Fitting a minibinder to a DUF3768 domain

The site on this DUF3768 domain-containing protein from Sphingomonadales posed a problem of mixed chemistry. A helix displayed leucine, valine, alanine and isoleucine among polar and positively charged side chains, and a nearby loop exposed a phenylalanine and a proline. A binder had to cover the nonpolar surface while leaving the polar groups with water or suitable partners.

Target sequence: MLTEPIARAEQIAKLNDRARSGFDPSARIMFTRGCLDAFCSGDTQSGLVAQAELIKTMRRHSFEEDAYGERDFGAFTFRGEKVFFKVEYYDLNLEYGSEDPADASITARVVTIMLASEY

Starting 63-residue minibinder: GFDADYDYEPYLNFVVARPRRNKGDDAEVIVRDIDEERFYRMTWREFKKRLFEHALRILEELR

In silico complex, binder last:
């Protein structure tokens, strides 16, 4: 197929979109300890607000058009701090890397939100 | 300071504060739907049921 590398990258990118948007029941969204320490101090409700707003900001992130991009990494500013997110591909048991990230039936995605200083 | 009595865990479209020292089904959790501005108090059992129903709706939309 003449467009297989582009079509594969977009297949992976669409699956990554679903994971960060909360539409993939096999995915995990995680925060690093540093990210939690930076934004989730104080009472329980303010911690939940910060996490919800971080996730919403990640969901709204605009990627540059890139036919070879998998939309698996992004950066944004939150409350004056630079934050990164990345998607990593594992088997369904979270033991090894996925054998095919374009195949949702065998892939568990982990989306990690972290401070830029931790990357 | 940071709330040492709770673990914060995202699940699909929810963010949940779970008691760190009580992971049982009767533990009271605080839930926020990411797209809402309200907080809900419920048992962990009740949350798991809502999460399962939400996951089923996602899977039906993907059919």
């Amino acid at each position: 197929m003449l467009t297989e590398p582009i079509a594969r990258a977009e297949q992976i990118a669409k699956l990554n979109d679903r994971a960060r948007s909360g539409f993939d029941p096999s995915a995990r969204i995680m925060f690093t300890r540093g990210c939690l320490d930076a934004f989730c101090s104080g009472d329980t409700q303010s911690g939940l607000v910060a996490q919800a707003e971080l996730i919403k900001t990640m969901r709204r992130h605009s990627f540059e058009e890139d036919a070879y991009g998998e939309r698996d990494f992004g950066a944004f500013t939150f409350r004056g701090e630079k934050v990164f997110f990345k998607v990593e591909y594992y088997d369904l048991n979270l033991e090894y890397g996925s054998e095919d990230p374009a195949d949702a039936s065998i892939t568990a995605r982990v989306v990690t939100i972290m401070l830029a200083s931790e990357y | 300071g940071f709330d040492a009595d709770y673990d914060y865990e995202p699940y699909l479209n929810f963010v949940v504060a779970r008691p760190r020292r009580n992971k049982g089904d009767d533990a009271e959790v605080i839930v926020r739907d990411i797209d809402e501005e309200r907080f809900y108090r419920m048992t962990w059992r009740e949350f798991k049921k809502r999460l399962f129903e939400h996951a089923l709706r996602i899977l039906e939309e993907l059919r």

All structures were computed rather than measured, as was every verdict on whether a substitution helped, hurt or preserved binding. In the starting model, the binder's strands and loops lay against the target helix, and its own helix met the target loop at Phe23 and Pro25. Each new design was made from, and compared with, the working design, meaning the best one so far. Substitutions were carried forward only when they improved on it.

The first design changed binder isoleucine 58 to proline. The isoleucine had rested on target Phe23 and Pro25. Predicted affinity decreased. Pro58 made no lasting contact, although binder Leu62 settled against target Phe23. Proline lacks the backbone NH that a helix uses for hydrogen bonding, so it probably disturbed the helix as well as removing nonpolar surface.

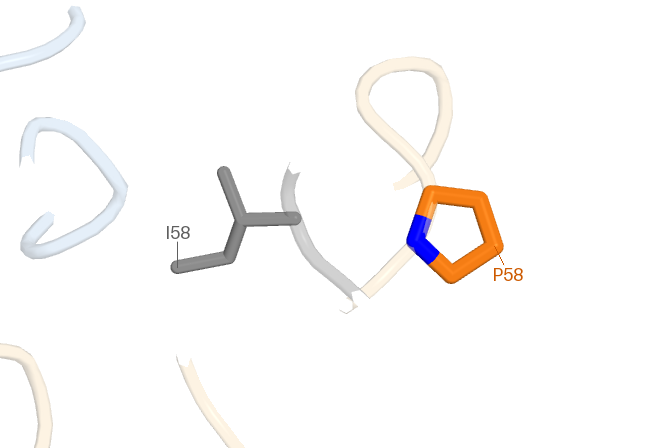
Isoleucine 58 to proline, with the old binder laid onto the new pose and no target residue near enough to draw; close-ups show old side chains in gray, new ones in orange and target residues in blue. In every panel, a dashed line is a polar contact in that particular model; a bond that most other predictions lack is treated as absent in the text.

Next came phenylalanine 39 to threonine, in a binder loop where the ring had touched target Gln45 and Leu48. Predicted binding was about the same. Thr39 gave up Leu48 but hydrogen-bonded to Gln45, and binder Asp35 and Glu37 formed salt bridges with target Arg59 and Lys56. These polar gains may have offset the lost packing.

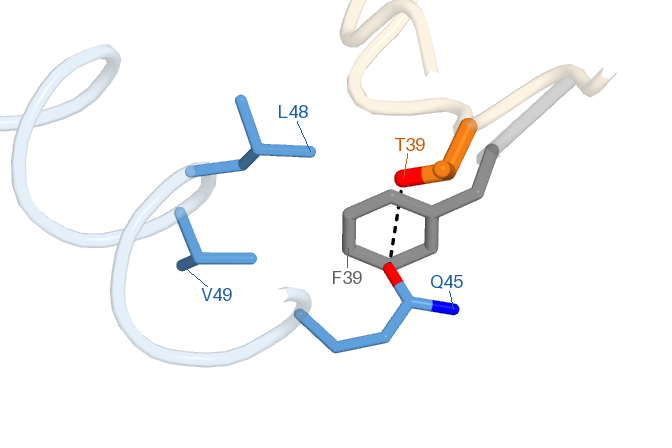
Phenylalanine 39 to threonine, with target Gln45, Leu48 and Val49.

Changing binder aspartate 3 to serine replaced a hydrogen-bond partner of target Thr44. The calculation showed no real preference. Ser3 had no persistent contact, which suggested that the original bond, so near the end of the chain, contributed little.

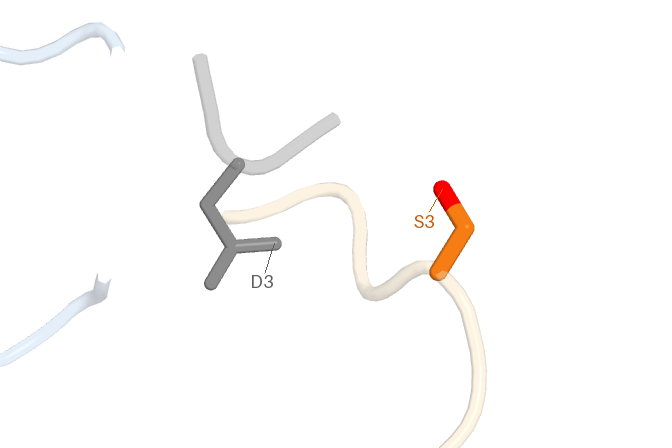
Aspartate 3 to serine, with the old binder overlaid on the new pose and no target residue in range.

In the binder's third strand, arginine 32 to valine shortened a side chain that had lain across target Leu48 and Val49. This design scored below the working design. Val32 reached only Leu48, and new salt bridges from binder Asp35 and Glu37 did not compensate. The hydrocarbon stem of arginine had probably supplied useful nonpolar reach.

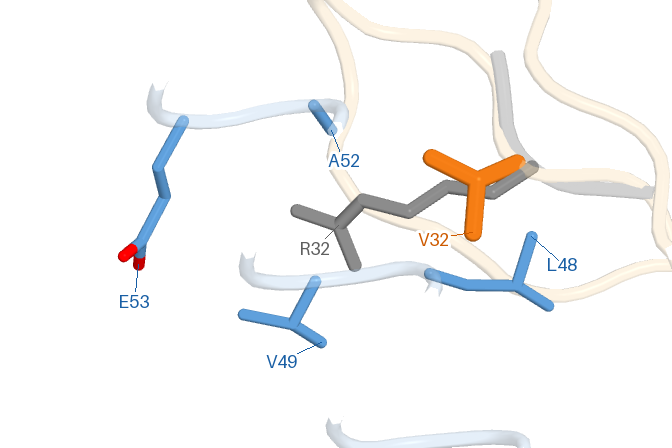
Arginine 32 to valine, with target Leu48, Val49, Ala52 and Glu53.

Binder leucine 62 to lysine altered a helix residue that had only grazed target Arg18 and Phe23. Predicted affinity hardly moved. Lys62 lay against Arg18, bringing like charges together, while binder Asp35 paired with target Arg59. Water may have screened the repulsion, or the added contacts may have balanced it.

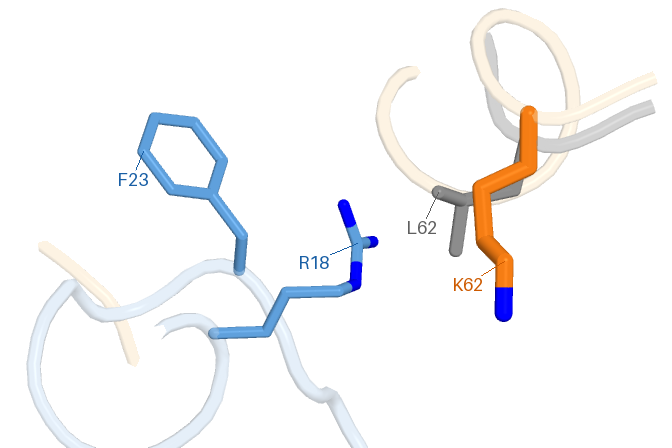
Leucine 62 to lysine, beside target Arg18 and Phe23.

Another design changed leucine 12 to tyrosine, in a binder loop that leaned on target Pro25. It was strongly disfavored by the calculation. Tyr12 still touched Pro25 and added a backbone hydrogen bond with target Arg59, but binder Ala55 lost contact with Pro25. The larger ring may have displaced the binder helix, although the contacts did not fully explain so large a drop.

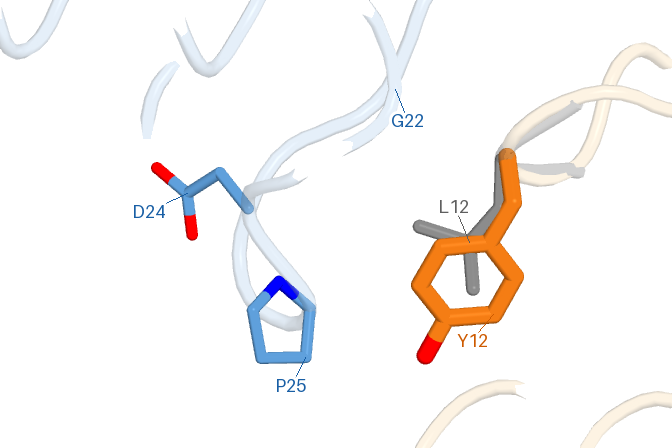
Leucine 12 to tyrosine, with target Gly22, Asp24 and Pro25.

Binder isoleucine 34 to threonine introduced a hydroxyl where the side chain had nestled among target Ala52, Ile55 and Lys56. Predicted binding was far weaker, and the binder could no longer be placed reliably. Threonine branches as isoleucine does but is smaller and more polar, so this patch seemed to need a substantial nonpolar partner.

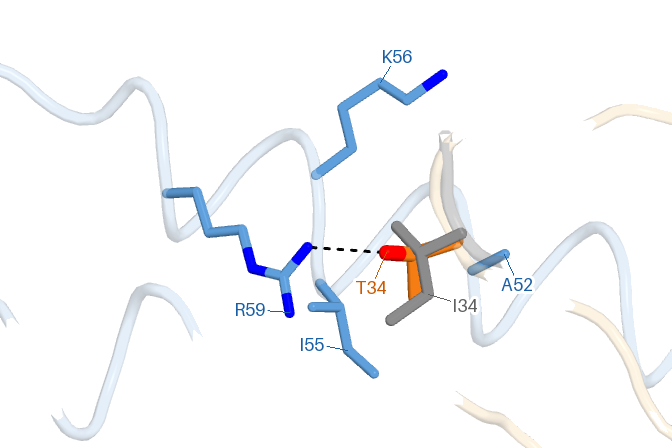
Isoleucine 34 to threonine, with target Ala52, Ile55, Lys56 and Arg59.

The next design combined phenylalanine 39 to leucine with histidine 54 to glutamate. Binder Phe39 had covered target Gln45 and Leu48, whereas His54 had no regular partner. The pair was predicted to weaken binding. Leu39 retained only Gln45, and Glu54 stayed unengaged. Among other shifts, binder Arg32 paired with target Glu53, and binder Pro10 traded target Phe31 for Ile55. Losing Leu48 without gaining threonine's hydrogen bond might have mattered, but neither substitution was tested alone.

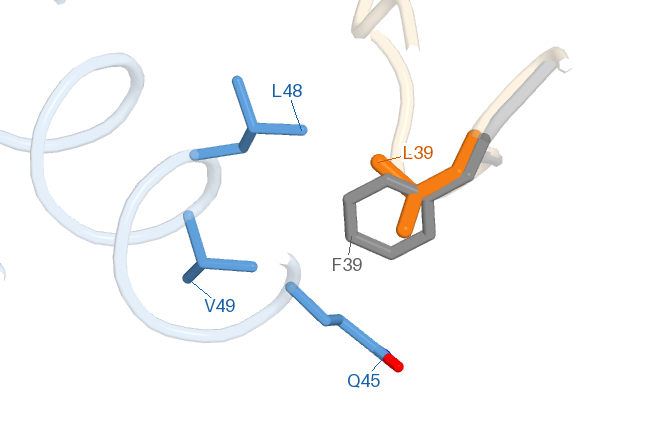
Phenylalanine 39 to leucine, with target Gln45, Leu48 and Val49.

Binder arginine 32 to lysine revisited the position over target Leu48 and Val49. Predicted affinity increased, and this became the working design. Lys32 kept those contacts and added target Ala52, although binder Val15 slipped away from target Gln51. Unlike valine, lysine preserved a long stem and a positive charge, and its slimmer tip probably fitted the helix better than that of arginine.

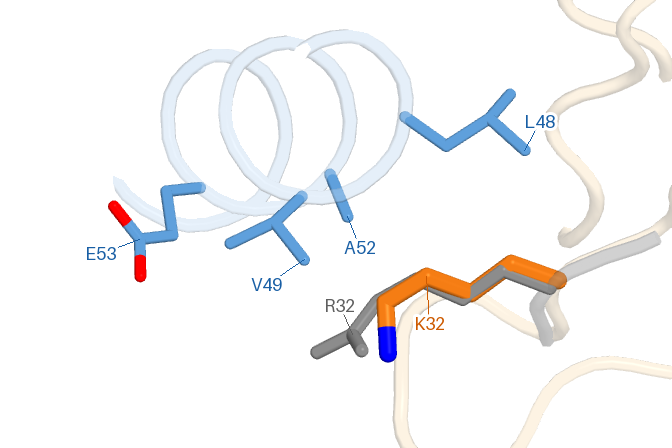
Arginine 32 to lysine, with target Leu48, Val49, Ala52 and Glu53.

With Lys32 in place, valine 15 to tryptophan enlarged a residue in the binder's second strand that touched target Leu48. The result scored far below the working design. No dependable binding arrangement emerged, most likely because the indole ring could not fit between the strand and the target helix.

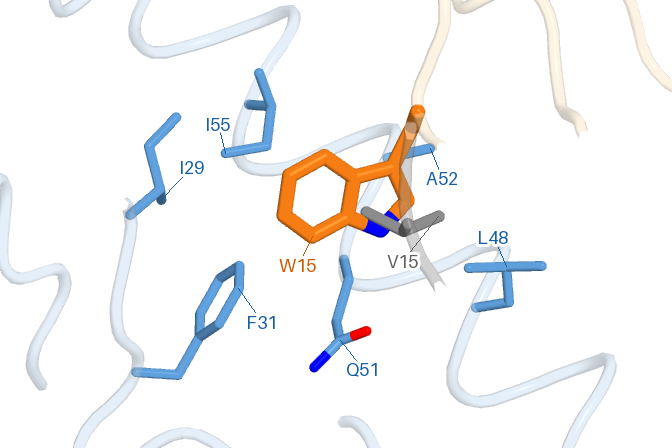
Valine 15 to tryptophan, with target Ile29, Phe31, Leu48, Gln51, Ala52 and Ile55.

Tyrosine 8 to serine was then paired with isoleucine 58 to valine. Binder Tyr8 had spread over target Thr44, Gly47, Leu48 and Gln51, and binder Ile58 had met target Phe23 and Pro25. The calculation favored this design, and both substitutions joined Lys32 in the working design. Ser8 only brushed Leu48 and Gln51, while Val58 kept the isoleucine's partners. Binder Pro10, Leu12 and Val15 gained contact with target Ile55, Pro25 and Gln51, respectively, as binder Ile30 left target Thr44 and binder Phe39 left target Val49. Removing bulk may have let the binder settle more comfortably, though this design alone could not show which substitution was responsible.

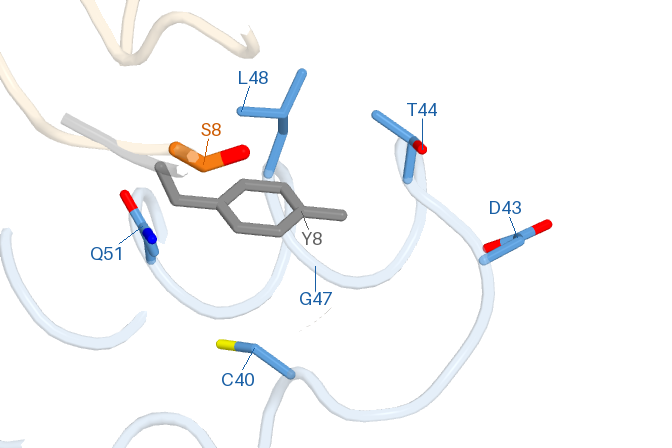
Tyrosine 8 to serine, with target Cys40, Asp43, Thr44, Gly47, Leu48 and Gln51.

The following design changed binder valine 15 to isoleucine and valine 58 to isoleucine. The former had contacted target Leu48 and Gln51, the latter Phe23 and Pro25. Predicted binding was essentially unchanged, so both valines stayed. Ile15 extended its reach to target Ala52 and Ile55, Ile58 kept the same partners, and binder Ser8 hydrogen-bonded to target Gln51. A broader set of contacts evidently did not guarantee a better prediction.

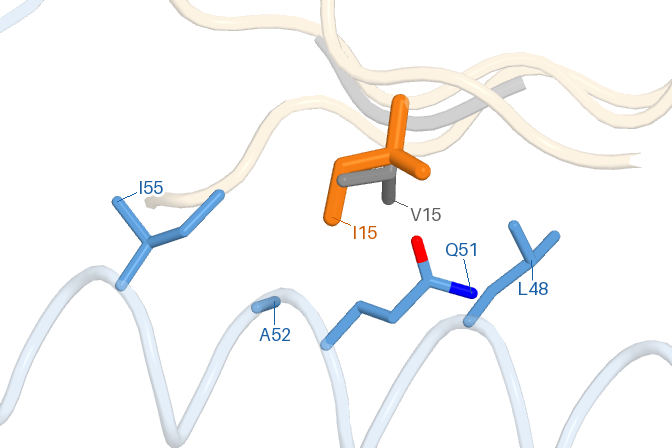
Valine 15 to isoleucine, with target Leu48, Gln51, Ala52 and Ile55.

Binder valine 15 to tyrosine put an aromatic ring at the same position facing target Leu48 and Gln51. Predicted affinity decreased sharply, and the binder's placement became uncertain. Together with the tryptophan result, this suggested a space suited to a compact aliphatic side chain and too tight for a ring.

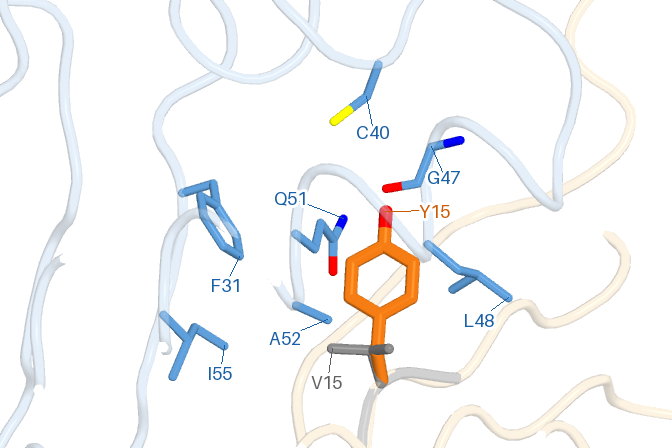
Valine 15 to tyrosine, laid onto the earlier pose near target residues including Leu48, Gln51, Ala52 and Ile55.

Lysine 32 to methionine came together with isoleucine 34 to glutamate. Binder Lys32 had by now been resting on target Val49 and Ala52, and Ile34 on target Ala52, Ile55 and Lys56. The combination was heavily disfavored by the calculation and gave no trustworthy complex. A charge on the patch that had already rejected threonine was a plausible cause, even with Lys56 nearby, but the methionine's share could not be separated.

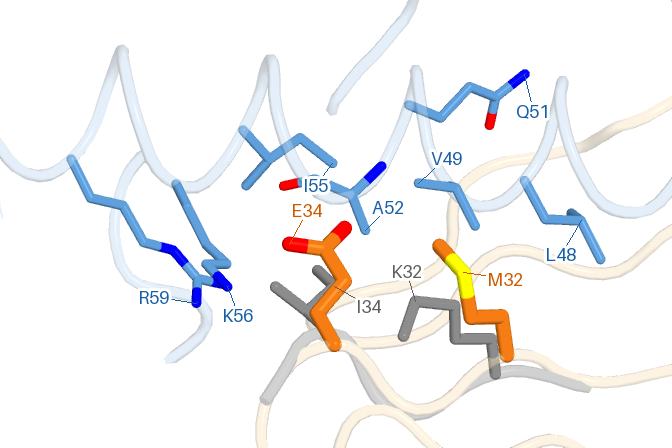
Isoleucine 34 to glutamate and lysine 32 to methionine, laid onto the earlier pose near target residues including Val49, Ala52, Ile55 and Lys56.

Aspartate 3 to leucine replaced a binder residue that no longer had a consistent target partner. This design scored level with the working design. Leu3 met target Leu36, Cys40 and Ser41, while binder Phe2 touched target Asp43 and Leu48 and made a backbone-to-backbone hydrogen bond with Gly42. The cost of ordering a flexible chain end may have cancelled these gains.

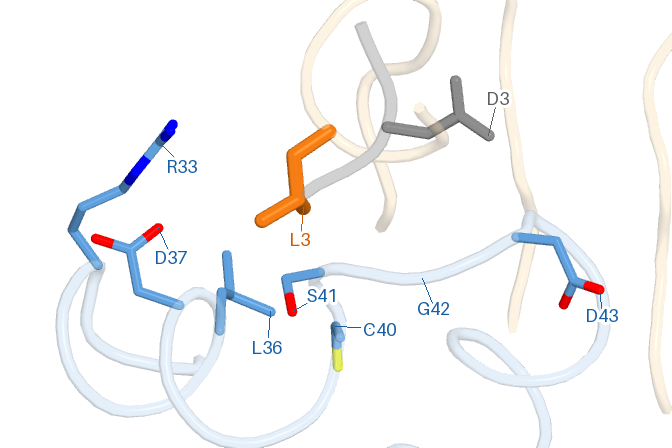
Aspartate 3 to leucine, with target residues including Leu36, Cys40, Ser41 and Gly42.

Binder serine 8 to tyrosine restored the original ring where serine had skimmed target Leu48 and Gln51. Predicted binding was weaker. Tyr8 again covered target Thr44, Gly47, Leu48 and Gln51, and binder Ile30 and Phe39 recovered their earlier contacts, but binder Pro10 lost target Ile55. Because Val58 remained, this reversal showed that serine itself was preferred. The ring may have acted as a wedge, holding Pro10 away from the helix.

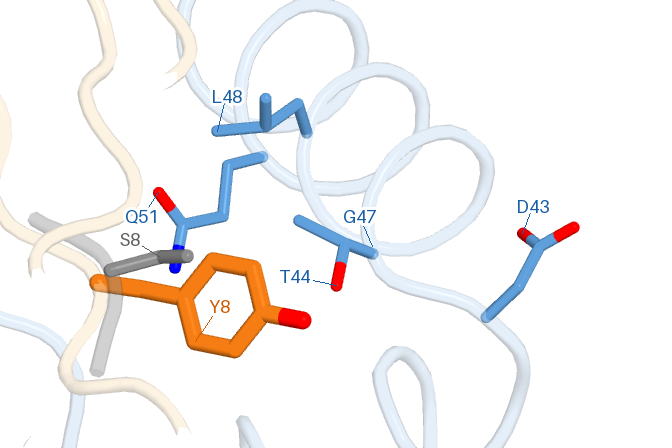
Serine 8 to tyrosine, with target Asp43, Thr44, Gly47, Leu48 and Gln51.

Phenylalanine 2 to tyrosine and aspartate 3 to glutamate changed neighboring binder residues, neither of which held steadily to the target. Predicted affinity stayed about where it was. Tyr2 remained free and Glu3 only just reached target Ser41, consistent with a peripheral role for this segment.

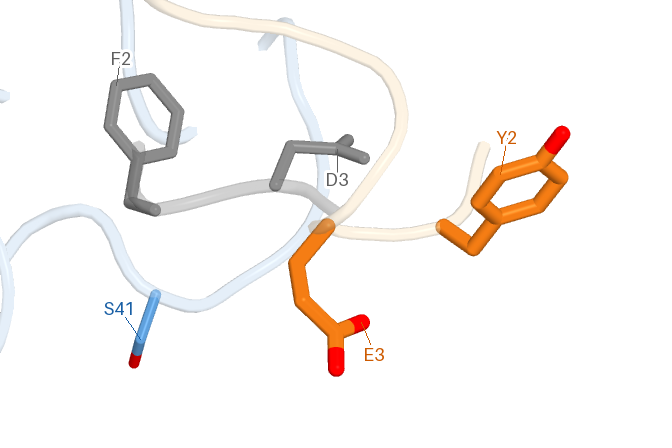
Phenylalanine 2 to tyrosine and aspartate 3 to glutamate near target Ser41, with the old binder overlaid on the new pose.

Another design joined asparagine 13 to leucine with leucine 62 to phenylalanine. Binder Asn13 had hydrogen-bonded to target Arg59, and binder Leu62 had leaned on target Arg18. These substitutions were predicted to weaken binding greatly, and no reliable docking was found. A leucine side chain cannot accept a hydrogen bond from arginine, which offered one explanation, although the added bulk at position 62 could also have contributed.

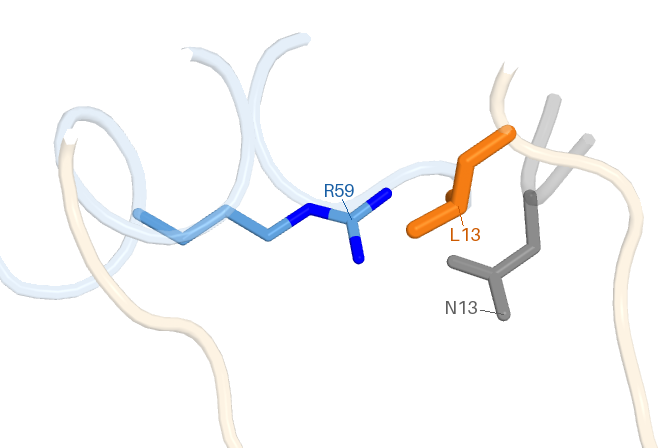
Asparagine 13 to leucine, laid onto the earlier pose beside target Arg59.

Tyrosine 6 to histidine was combined with valine 15 to isoleucine. Binder Tyr6 had lain against target Thr44, and Val15 against target Leu48 and Gln51. The design scored far below the working design, leaving the bound arrangement in doubt. Since Ile15 had been tolerated earlier, the smaller, more polar histidine was the likelier cause. That earlier design had also carried Ile58, however, so the inference remained tentative.

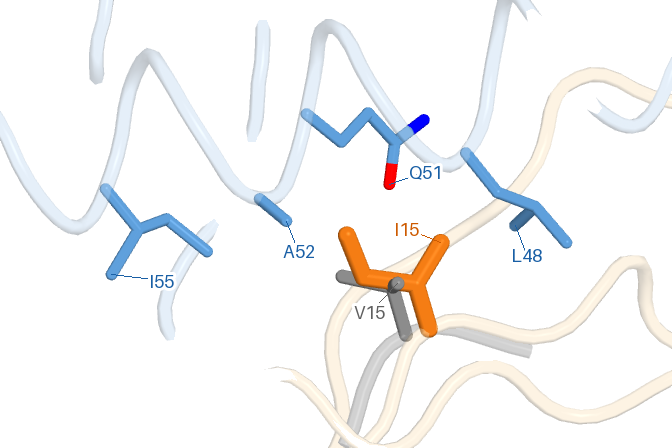
Valine 15 to isoleucine, laid onto the earlier pose with target Leu48, Gln51, Ala52 and Ile55.

The best design overall carried tyrosine 8 to serine, arginine 32 to lysine and isoleucine 58 to valine. Its predicted binding was far stronger than that of the starting design, and its interface was modelled with confidence.

Final sequence: GFDADYDSEPYLNFVVARPRRNKGDDAEVIVKDIDEERFYRMTWREFKKRLFEHALRVLEELR

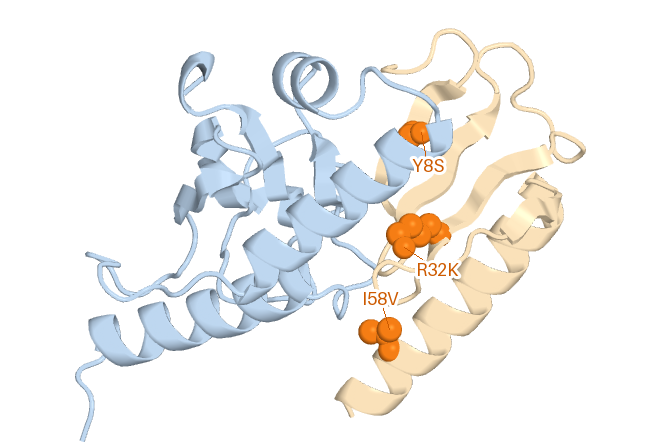
The whole final complex, with the target in pale blue, the binder in pale orange and the side chains that differ from the start as orange spheres.

Taken together, the predictions favored a closely fitted nonpolar face against the target helix. Binder Val15, Ala17, Ile30 and Phe39 gathered around target Leu48, binder Ile34 covered target Ala52, Ile55 and Lys56, and binder Pro10 met target Ile29, Phe31 and Ile55. The preferred side chains were compact and aliphatic at position 15, nonpolar at 34, small at 8, and long and slender at 32, where lysine did best. At the target loop, binder Leu12, Ala55, Val58 and Leu59 formed a nonpolar cover for Pro25. Binder Asn13 at target Arg59 and binder Tyr6 at target Thr44 also appeared worth keeping, though the evidence came only from paired substitutions.

The predictions argued against large aromatic rings at binder positions 8, 12 and 15, polarity at 34, a short side chain at 32 and proline at helix position 58. Extra contacts from positions 2 and 3 brought no clear gain in predicted affinity, so the fit at the center of the interface seemed to matter more than added contact at its edge.